# Substitutions in a nanobody against a Chloroflexota cupin

Target, a cupin from Chloroflexota: MPLDISSVPRPEWTPLAQEGCVNVKGKILLIQDNLTIALLRFEPGGMIPERSADYPTDVVCLEGGGFTGVGNEEGELSPGYKALWPADELHRLWTEDESMVALMIEHYTPGG

Starting nanobody (VHH): EVQLVESGGGLVQAGGSLRLFCAASGFKFNDAAMAWLRQAPGKRREWVADISSSGSTNYADSVKDRFTISRDNAKNTVSLQMNSLKPEDTAIYFCARGRNSLFAEGGEDLKFYRYWGQGTQVTVSS

Predicted complex (target, then binder):
């Protein structure tokens, strides 16, 4: 099979689709039928407000640091650590005094 | 299971109007972005319009100001009002569900749409 090098779907940092996000942008790296892999970049005071989705999501902190919550539980997210947002659970992600770079993986149910 | 059923297509003279409907089931419709795609004979499927769960809309340049996408969350339906139709609008029109992703509102990249129906034929005669 020949080597296939191609551009990413959204190579620039762009605002997120979710309404109410503040000081956070995304960069899509890969879209497949069963997943989206993207980077998030938060400024200090950045926020993805509380939401839910019908698919689970992994959030991996790569640089800086922030906080995440699922339901009534919250915790700090530091480089080298990850959190799981279960399907159908309310979740949130934010920064306070630090910036953060995180890897996000959305795991969809395969479609038709 | 996710089902999307399009209707309302037909034959219309250039300059005329049609309204397409899409009945959706098998998912939380109120949380999903929805779109209309189309495929003209001999061409690739292309994005026409999308509507977010909150009602924000986007349109392809070729249909802007002529087509209006709307949704009825009470009936789980998406509609496409098509005015000032041109022969170039002749295509099979598909209703599609978006990924409900933090990163994708929809748009021209069809990978943002997971499911679509069988389609409804729209034919615009000159």
């Amino acid at each position: 099979m020949p080597l296939d090098i191609s551009s990413v779907p959204r190579p620039e940092w762009t605002p997120l689709a979710q309404e109410g996000c503040v000081n956070v942008k995304g960069k899509i790296l890969l879209i497949q039928d069963n997943l989206t892999i993207a980077l998030l970049r938060f400024e200090p005071g950045g926020m993805i407000p509380e939401r839910s989705a019908d698919y689970p999501t992994d959030v991996v902190c790569l640089e800086g640091g922030g906080f995440t919550g699922v339901g009534n539980e919250e915790g700090e997210l530091s480089p080298g650590y990850k959190a799981l947002w279960p399907a159908d659970e309310l979740h949130r992600l934010w920064t306070e005094d630090e910036s953060m770079v995180a890897l996000m993986i959305e795991h969809y149910t395969p479609g038709g | 299971e996710v089902q999307l059923v399009e209707s309302g297509g037909g034959l219309v003279q250039a300059g005329g109007s049609l309204r397409l409907f899409c009945a959706a089931s098998g998912f939380k419709f109120n949380d999903a972005a929805m779109a209309w795609l189309r495929q003209a004979p001999g061409k690739r499927r292309e994005w026409v319009a999308d509507i977010s769960s909150s009602g924000s809309t986007n349109y392809a340049d070729s249909v802007k100001d002529r087509f209006t996408i709307s949704r009825d969350n009470a009936k789980n339906t998406v509609s496409l009002q098509m005015n000032s139709l041109k022969p170039e609008d002749t295509a099979i029109y598909f209703c599609a569900r978006g990924r409900n992703s933090l990163f994708a509102e929809g748009g021209e990249d069809l990978k943002f749409y997971r499911y679509w129906g069988q389609g409804t034929q729209v034919t615009v005669s000159s």

The site combines a largely nonpolar strand surface on the target (Ile28, Ile31, Ala38, Leu40, Met104) with polar residues such as its Arg51, Asp54 and Glu106. The starting binder reaches it through CDR3. Binder Leu102 and Phe103 lie against nonpolar side chains, while binder Ser101 hydrogen-bonds to target Glu106 and binder Arg97 forms a salt bridge with target Asp54. Numbering runs sequentially along each chain and follows no antibody scheme.

All structures and binding changes here are computational predictions, not experimental observations. Each mutant of the binder is compared with its parent, the best design up to that point.

## 1. Arg99Lys

Arg99Lys raises predicted affinity, and this mutant becomes the parent. Like arginine, lysine at this CDR3 position rests on target Tyr108 and hydrogen-bonds to the backbone of target Gln32, but it drops the bond to target Leu35. Elsewhere, binder Asn100 gains a hydrogen bond to target Arg51, and binder Arg114 loses one to target Asp33. This exchange does not clearly explain the gain.

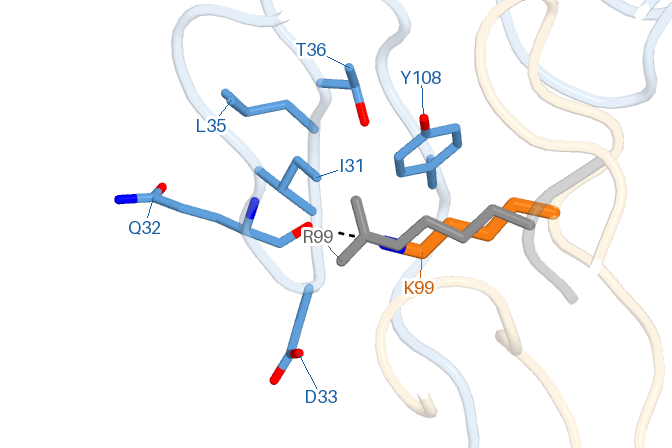
Arg99Lys near target Gln32, Leu35 and Tyr108, with the old side chain gray, the new one orange and target residues blue. These views use one predicted model apiece and draw its polar contacts as dashes; a bond that most other predictions lack is treated as absent in the text.

## 2. Lys99Gln + Ala104Phe + Arg114Ser

With Lys99Gln + Ala104Phe + Arg114Ser, predicted affinity is about level, so the parent stays. Gln99 loses the hydrogen bond to target Gln32, and Ser114 gives up the parent's salt bridge with target Asp54. Where alanine only grazed the target, Phe104 lies against target Ile31, Thr36 and Tyr108. The added packing may offset the lost polar contacts.

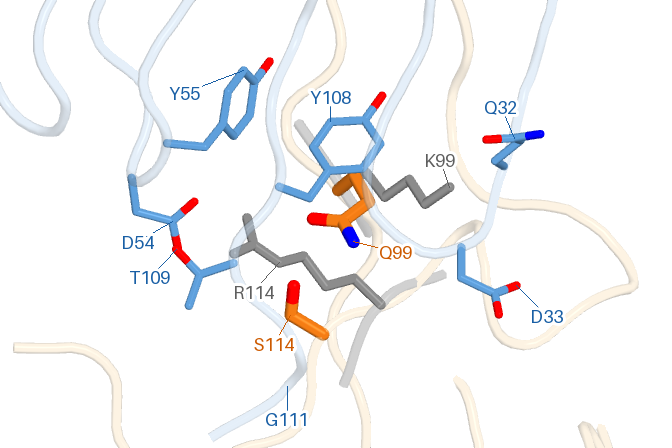
Lys99Gln and Arg114Ser with target Gln32, Asp54, Tyr108 and Thr109.

## 3. Ser101Val

Ser101Val lowers predicted affinity. Valine has no hydroxyl to offer target Glu106 and only brushes target Gln18 and Tyr55. Binder Asn100 switches from target Arg51 to Glu106, and binder Arg97 loses its salt bridge. A small polar residue here probably helps hold its CDR3 neighbours in place.

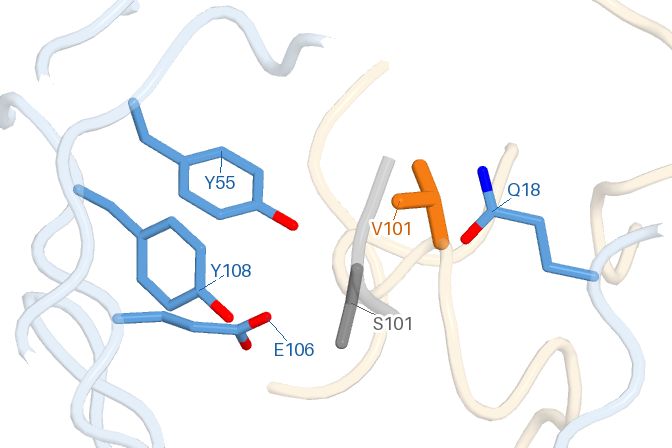
Ser101Val with target Gln18, Tyr55 and Glu106.

## 4. Ala104Asp + Phe112Trp

With Ala104Asp + Phe112Trp, predicted affinity rises, and both substitutions are carried forward. Phenylalanine at 112 touched target Ile31, whereas the larger indole spans both Ile28 and Ile31. Asp104, like alanine, hardly meets the target, although the adjacent binder Glu105 gains a salt bridge with target Arg10. Wider coverage of the isoleucines is a plausible cause, but either substitution could contribute.

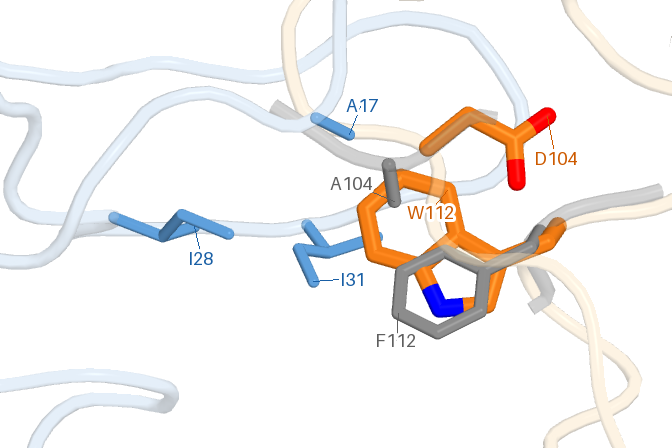
Ala104Asp and Phe112Trp with target Ala17, Ile28 and Ile31.

## 5. Ser101Pro

Ser101Pro makes predicted affinity fall. Serine's hydrogen bond to target Glu106 and its contact with target Tyr108 disappear, and the binder changes position, loosening its hold on target Arg51 and Asp54. Proline lacks a hydroxyl and restricts the backbone, and either property could unsettle the loop.

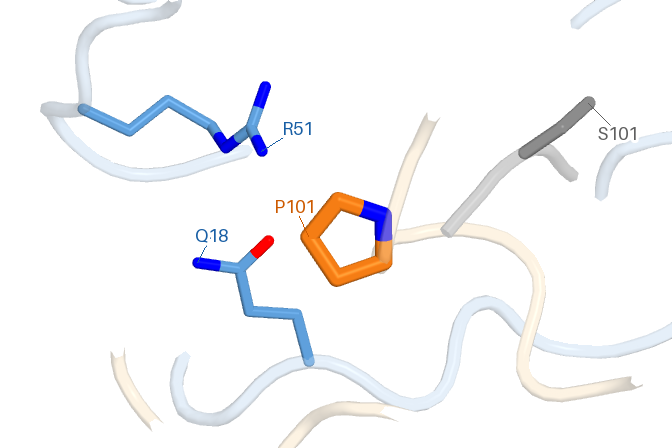
Ser101Pro near target Gln18 and Arg51, with the parent overlaid on the new pose.

## 6. Phe103Tyr + Trp112Ala

For Phe103Tyr + Trp112Ala, predicted affinity falls sharply. In the parent, Phe103 sits among target Leu16, Ile28, Ala38, Leu40 and Met104, while Trp112 covers target Ile28 and Ile31. The mutant cannot be placed reliably, so its contacts are unknown. Adding a hydroxyl at a nonpolar pocket and removing the indole could both be costly.

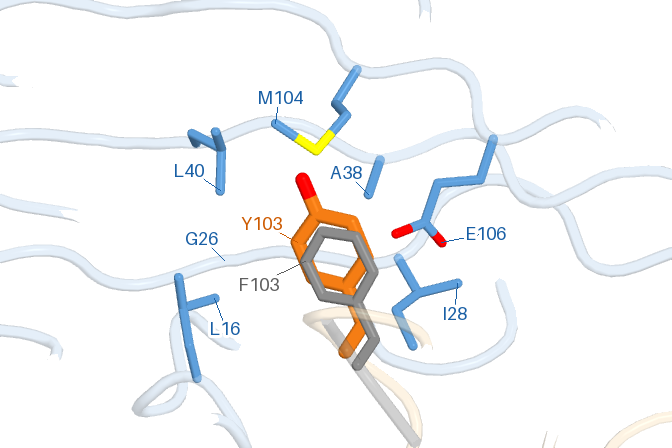
Phe103Tyr with target Leu16, Ile28, Ala38, Leu40 and Met104.

## 7. Ser101Asp

Ser101Asp reduces predicted affinity. Aspartate forms a salt bridge with target Arg51 but loses the hydrogen bond to target Glu106, whose like charge may repel it. The binder shifts and, as with valine and proline, its Arg97 and Asn100 let go of target Asp54 and Arg51, respectively. The new ion pair apparently does not repay that disruption.

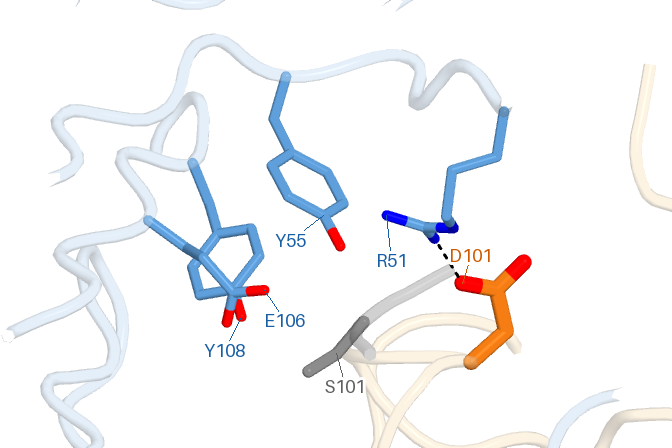
Ser101Asp with target Arg51, Tyr55 and Glu106.

## 8. Ser54Arg + Asn100Ser

With Ser54Arg + Asn100Ser, predicted affinity falls. In CDR2, Arg54 reaches the backbone of target Ala17 from a previously marginal position. Ser100 trades asparagine's bonds with target Arg51, Ser52 and Tyr55 for one with target Glu106. As the binder moves, its Ser101 loses that glutamate and its Arg97 loses target Asp54. These losses may outweigh the gains, but neither substitution is isolated.

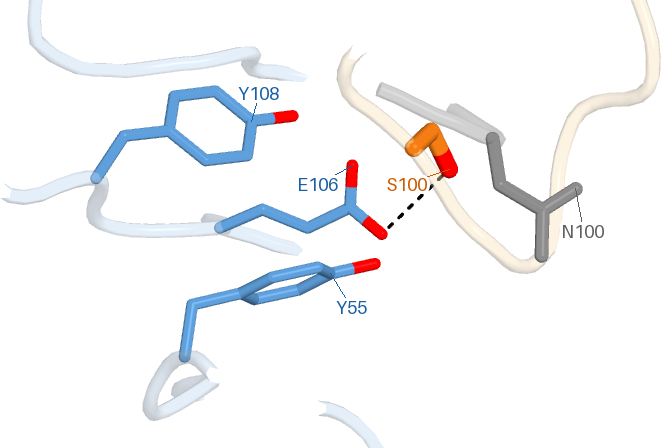
Asn100Ser near target Tyr55, Glu106 and Tyr108, with the parent overlaid on the new pose.

## 9. Phe103Gln + Tyr115His

Phe103Gln + Tyr115His brings a large fall in predicted affinity. Of the pocket that surrounded phenylalanine, Gln103 keeps only target Ile28, and His115 loses tyrosine's contact with target Gly111. The binder moves, breaking hydrogen bonds made by its Asn100. A flexible polar amide is probably a poor replacement for a ring in this pocket, though His115 may share the cost.

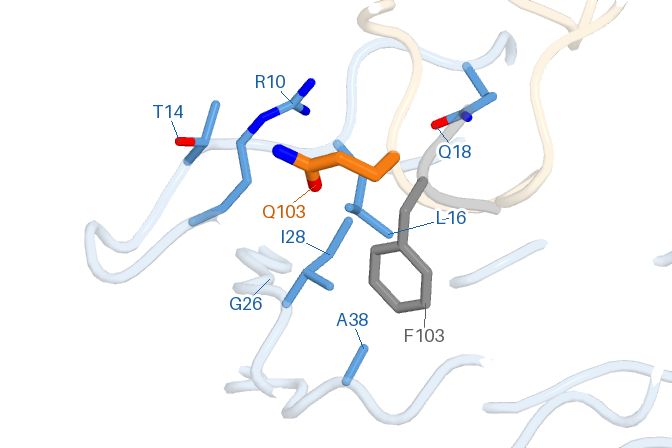
Phe103Gln with target Leu16, Gly26, Ile28 and Ala38.

## 10. Asn100Gln + Phe103Tyr + Tyr115Val

Asn100Gln + Phe103Tyr + Tyr115Val lowers predicted affinity. Gln100 keeps its main-chain bonds to target Arg51 and Tyr55 but lacks those made by the asparagine side chain. Tyr103 stays in the pocket while losing target Met104 and Glu106, and Val115 meets target Gly112 in place of Gly111. Tyrosine can therefore fit, which suggests that losing Trp112 contributed to the steeper fall in mutant 6.

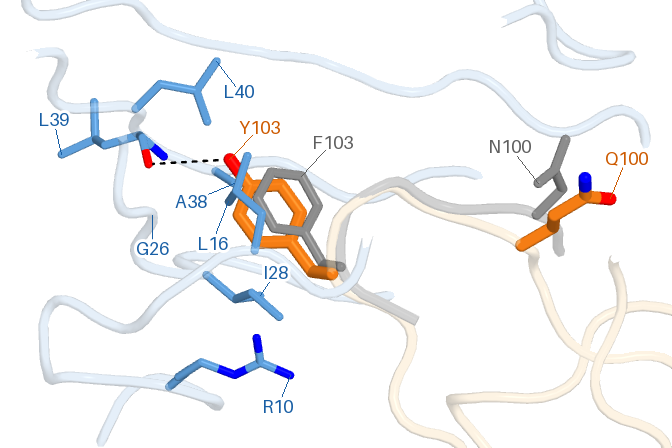
Asn100Gln and Phe103Tyr with target Leu16, Ile28, Ala38 and Leu40.

## 11. Ser54Gly + Asn100Gly + Trp112Phe

For Ser54Gly + Asn100Gly + Trp112Phe, predicted affinity falls. Binder position 54 had little contact to lose. Gly100 preserves the main-chain hydrogen bonds but has no side chain for target Arg51 and Ser52, and Phe112 retains target Ile31 without reaching Ile28. Either CDR3 loss could account for the result.

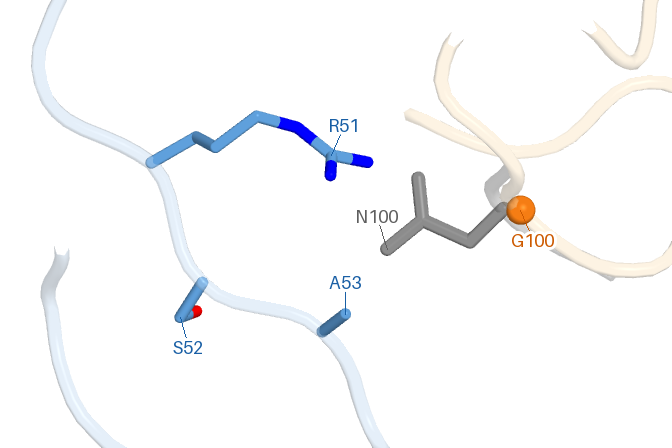
Asn100Gly with target Arg51, Ser52 and Ala53.

## 12. Lys99Asn + Arg114Tyr

With Lys99Asn + Arg114Tyr, predicted affinity falls steeply. Both new side chains touch target Tyr108, but the hydrogen bonds to the target backbone at Gln32, Asp33 and Thr109 are gone. Removing two positive charges near target Asp33 and Asp54 may also hurt. Mutant 2 lost the same charges at no net cost, however, perhaps because its Phe104 compensated.

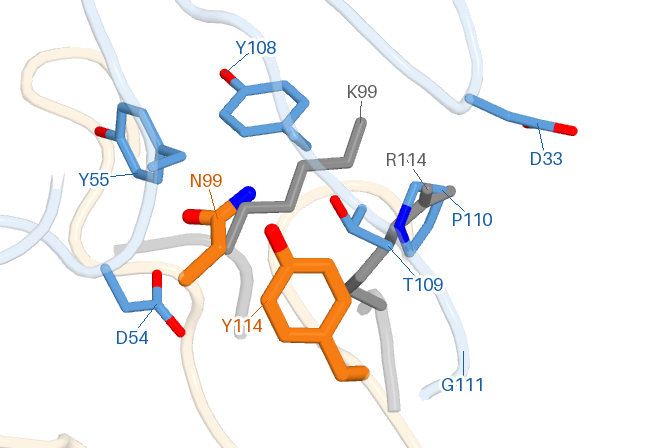
Lys99Asn and Arg114Tyr with target Asp33, Asp54, Tyr108 and Thr109.

## 13. Ala32Tyr + Asn100Ser + Lys111Leu

Ala32Tyr + Asn100Ser + Lys111Leu raises predicted affinity, and all three pass into the new parent. In CDR1, Tyr32 skims target Ala53, Asp54 and Tyr55, where alanine had no stable contact. In CDR3, Leu111 lies against target Gln32 and Asp33, whereas lysine met Ile31.

The binder settles differently. Its Ser100 takes over target Glu106 from Ser101, which now bonds to target Gln18, Arg51 and Tyr55. Binder Lys28 gains a hydrogen bond to target Ser52, and binder Asp31 a salt bridge with target Arg51, so recruiting CDR1 may explain the rise. Asn100Ser also appeared in the unfavorable mutant 8, so it cannot take the credit alone.

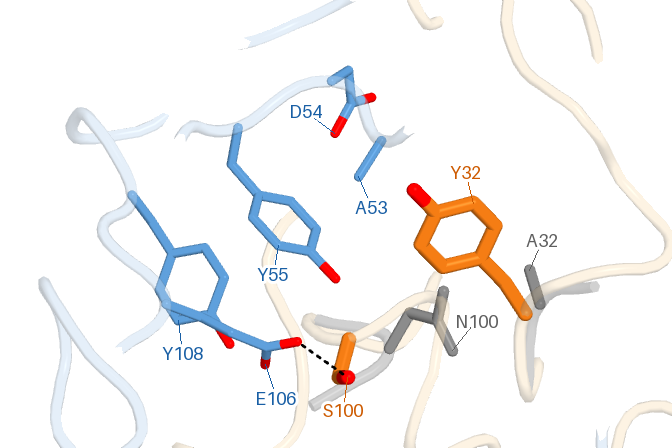
Ala32Tyr and Asn100Ser near target Asp54, Tyr55 and Glu106, with the previous parent overlaid on the new pose.

## 14. Asp104Gly + Trp112Phe

Asp104Gly + Trp112Phe brings predicted affinity down. Gly104 gives up aspartate's contact with target Gln18, and binder Asp31 loses its links to target Gln18 and Arg51. Phe112 keeps target Arg10 and Ile31 but again falls short of Ile28. This fits a preference for the larger ring, although that change is never made alone.

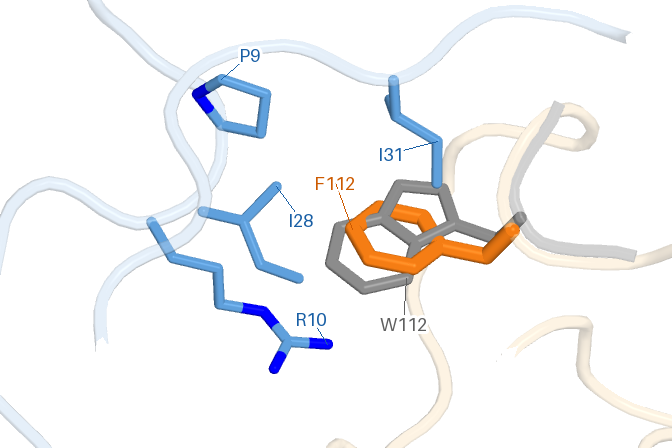
Trp112Phe with target Arg10, Ile28 and Ile31.

## 15. Ser100Thr + Ser101Pro + Glu105Ile

With Ser100Thr + Ser101Pro + Glu105Ile, predicted affinity falls a long way. Thr100 still bonds to target Glu106, but Pro101 merely leans on target Tyr55, without any of serine's hydrogen bonds. Ile105 exchanges the salt bridge with target Arg10 for contact with target Ile28. The polar losses at binder positions 101 and 105 seem the likeliest causes.

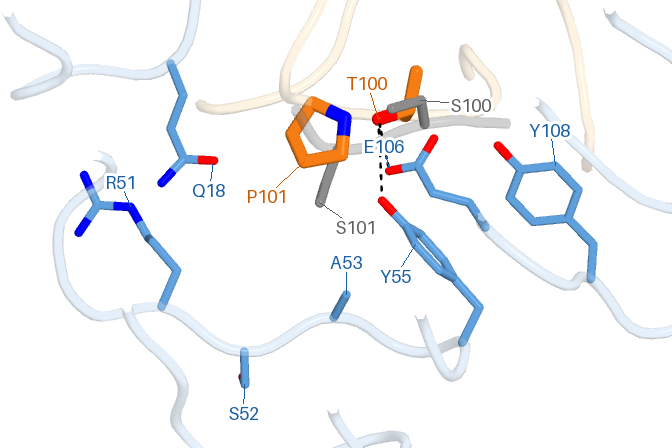
Ser100Thr and Ser101Pro with target Gln18, Arg51, Tyr55 and Glu106.

## 16. Ser100Arg

Ser100Arg causes a large fall in predicted affinity. Serine hydrogen-bonded to target Glu106, and arginine might seem a natural partner for that acid, yet no dependable binding arrangement emerges. The long side chain may not fit, or it may be repelled by nearby target Arg51.

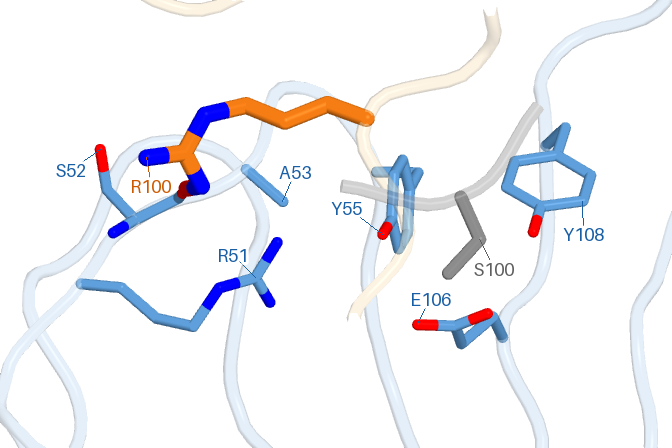
Ser100Arg with target Arg51, Tyr55, Glu106 and Tyr108.

## 17. Ser101Arg + Phe103Arg + Asp104Lys

For Ser101Arg + Phe103Arg + Asp104Lys, predicted affinity falls sharply. The modelled complex is too uncertain to assign contacts. Long cationic side chains replace a hydrogen-bonding serine, the ring in the nonpolar pocket and an aspartate beside target Gln18. Crowding and the cost of burying charge are both plausible explanations.

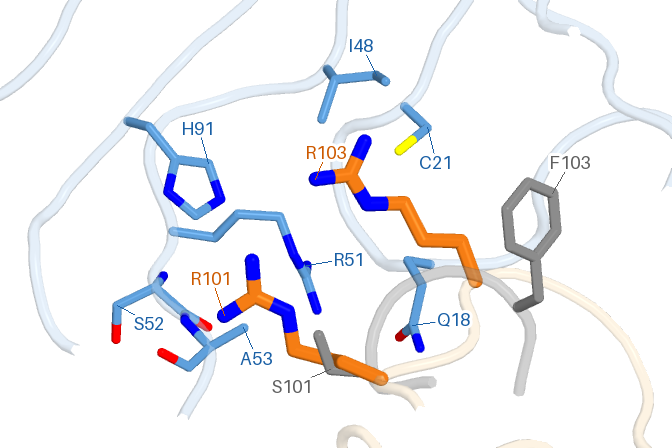
Ser101Arg and Phe103Arg near target Gln18, Ile48 and Arg51, with the mutant overlaid on the parent's pose.

## 18. Asn30Gln + Arg97Ser + Asp104Leu

Asn30Gln + Arg97Ser + Asp104Leu greatly lowers predicted affinity. Position 30 in CDR1 has no stable contact before or after. Ser97 cannot keep the salt bridge with target Asp54, and Leu104 meets target Ile28 in place of Gln18. The binder shifts, and its Lys28 and Asp31 lose their polar contacts. The missing ion pair, or leucine drawing the loop aside, could be responsible.

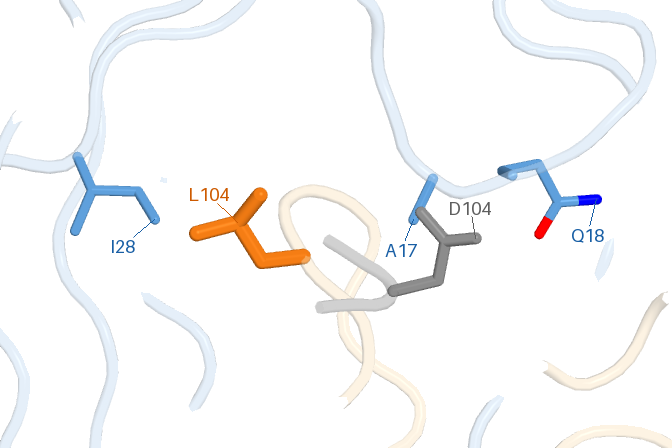
Asp104Leu with target Ala17, Gln18 and Ile28.

## The final design

The best design overall is mutant 13: EVQLVESGGGLVQAGGSLRLFCAASGFKFNDYAMAWLRQAPGKRREWVADISSSGSTNYADSVKDRFTISRDNAKNTVSLQMNSLKPEDTAIYFCARGKSSLFDEGGEDLLWYRYWGQGTQVTVSS

It carries Ala32Tyr + Arg99Lys + Asn100Ser + Ala104Asp + Lys111Leu + Phe112Trp. Its predicted affinity is far above that of the starting nanobody, although confidence in the modelled interface is only moderate.

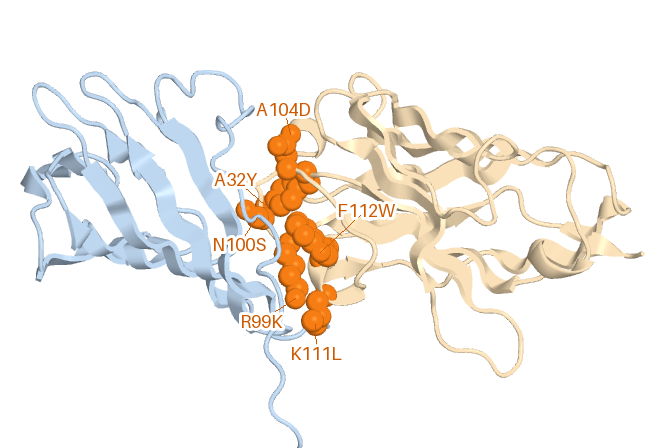
The whole final complex, with the target pale blue, the binder pale orange and side chains that differ from the start as orange spheres.

## What this target wants from a binder

The predictions favor a CDR3 that covers the target's nonpolar surface. Binder Phe103 occupies the pocket around target Leu16, Ile28 and Ala38, and binder Trp112 spans target Ile28 and Ile31, though the evidence for both comes from combined substitutions. Binder Leu102 lies against target Ile48 and Met104 but is never varied.

Beside this core, they favor small polar residues at binder positions 100 and 101, which bond to target Arg51, Tyr55 and Glu106. Single substitutions give the clearest evidence: serine beats valine, proline and aspartate at 101, serine far outperforms arginine at 100, and lysine is preferred to arginine at 99.

Around the rim, the favored design matches charges. Binder Arg97 and Arg114 pair with target Asp54, binder Glu105 with target Arg10, and binder Asp31 with target Arg51.

The predictions argue against arginine at 100, proline at 101, polar or charged replacements for Phe103 and smaller side chains at 112. They also discourage gaining a new contact at the expense of the surrounding hydrogen bonds and salt bridges.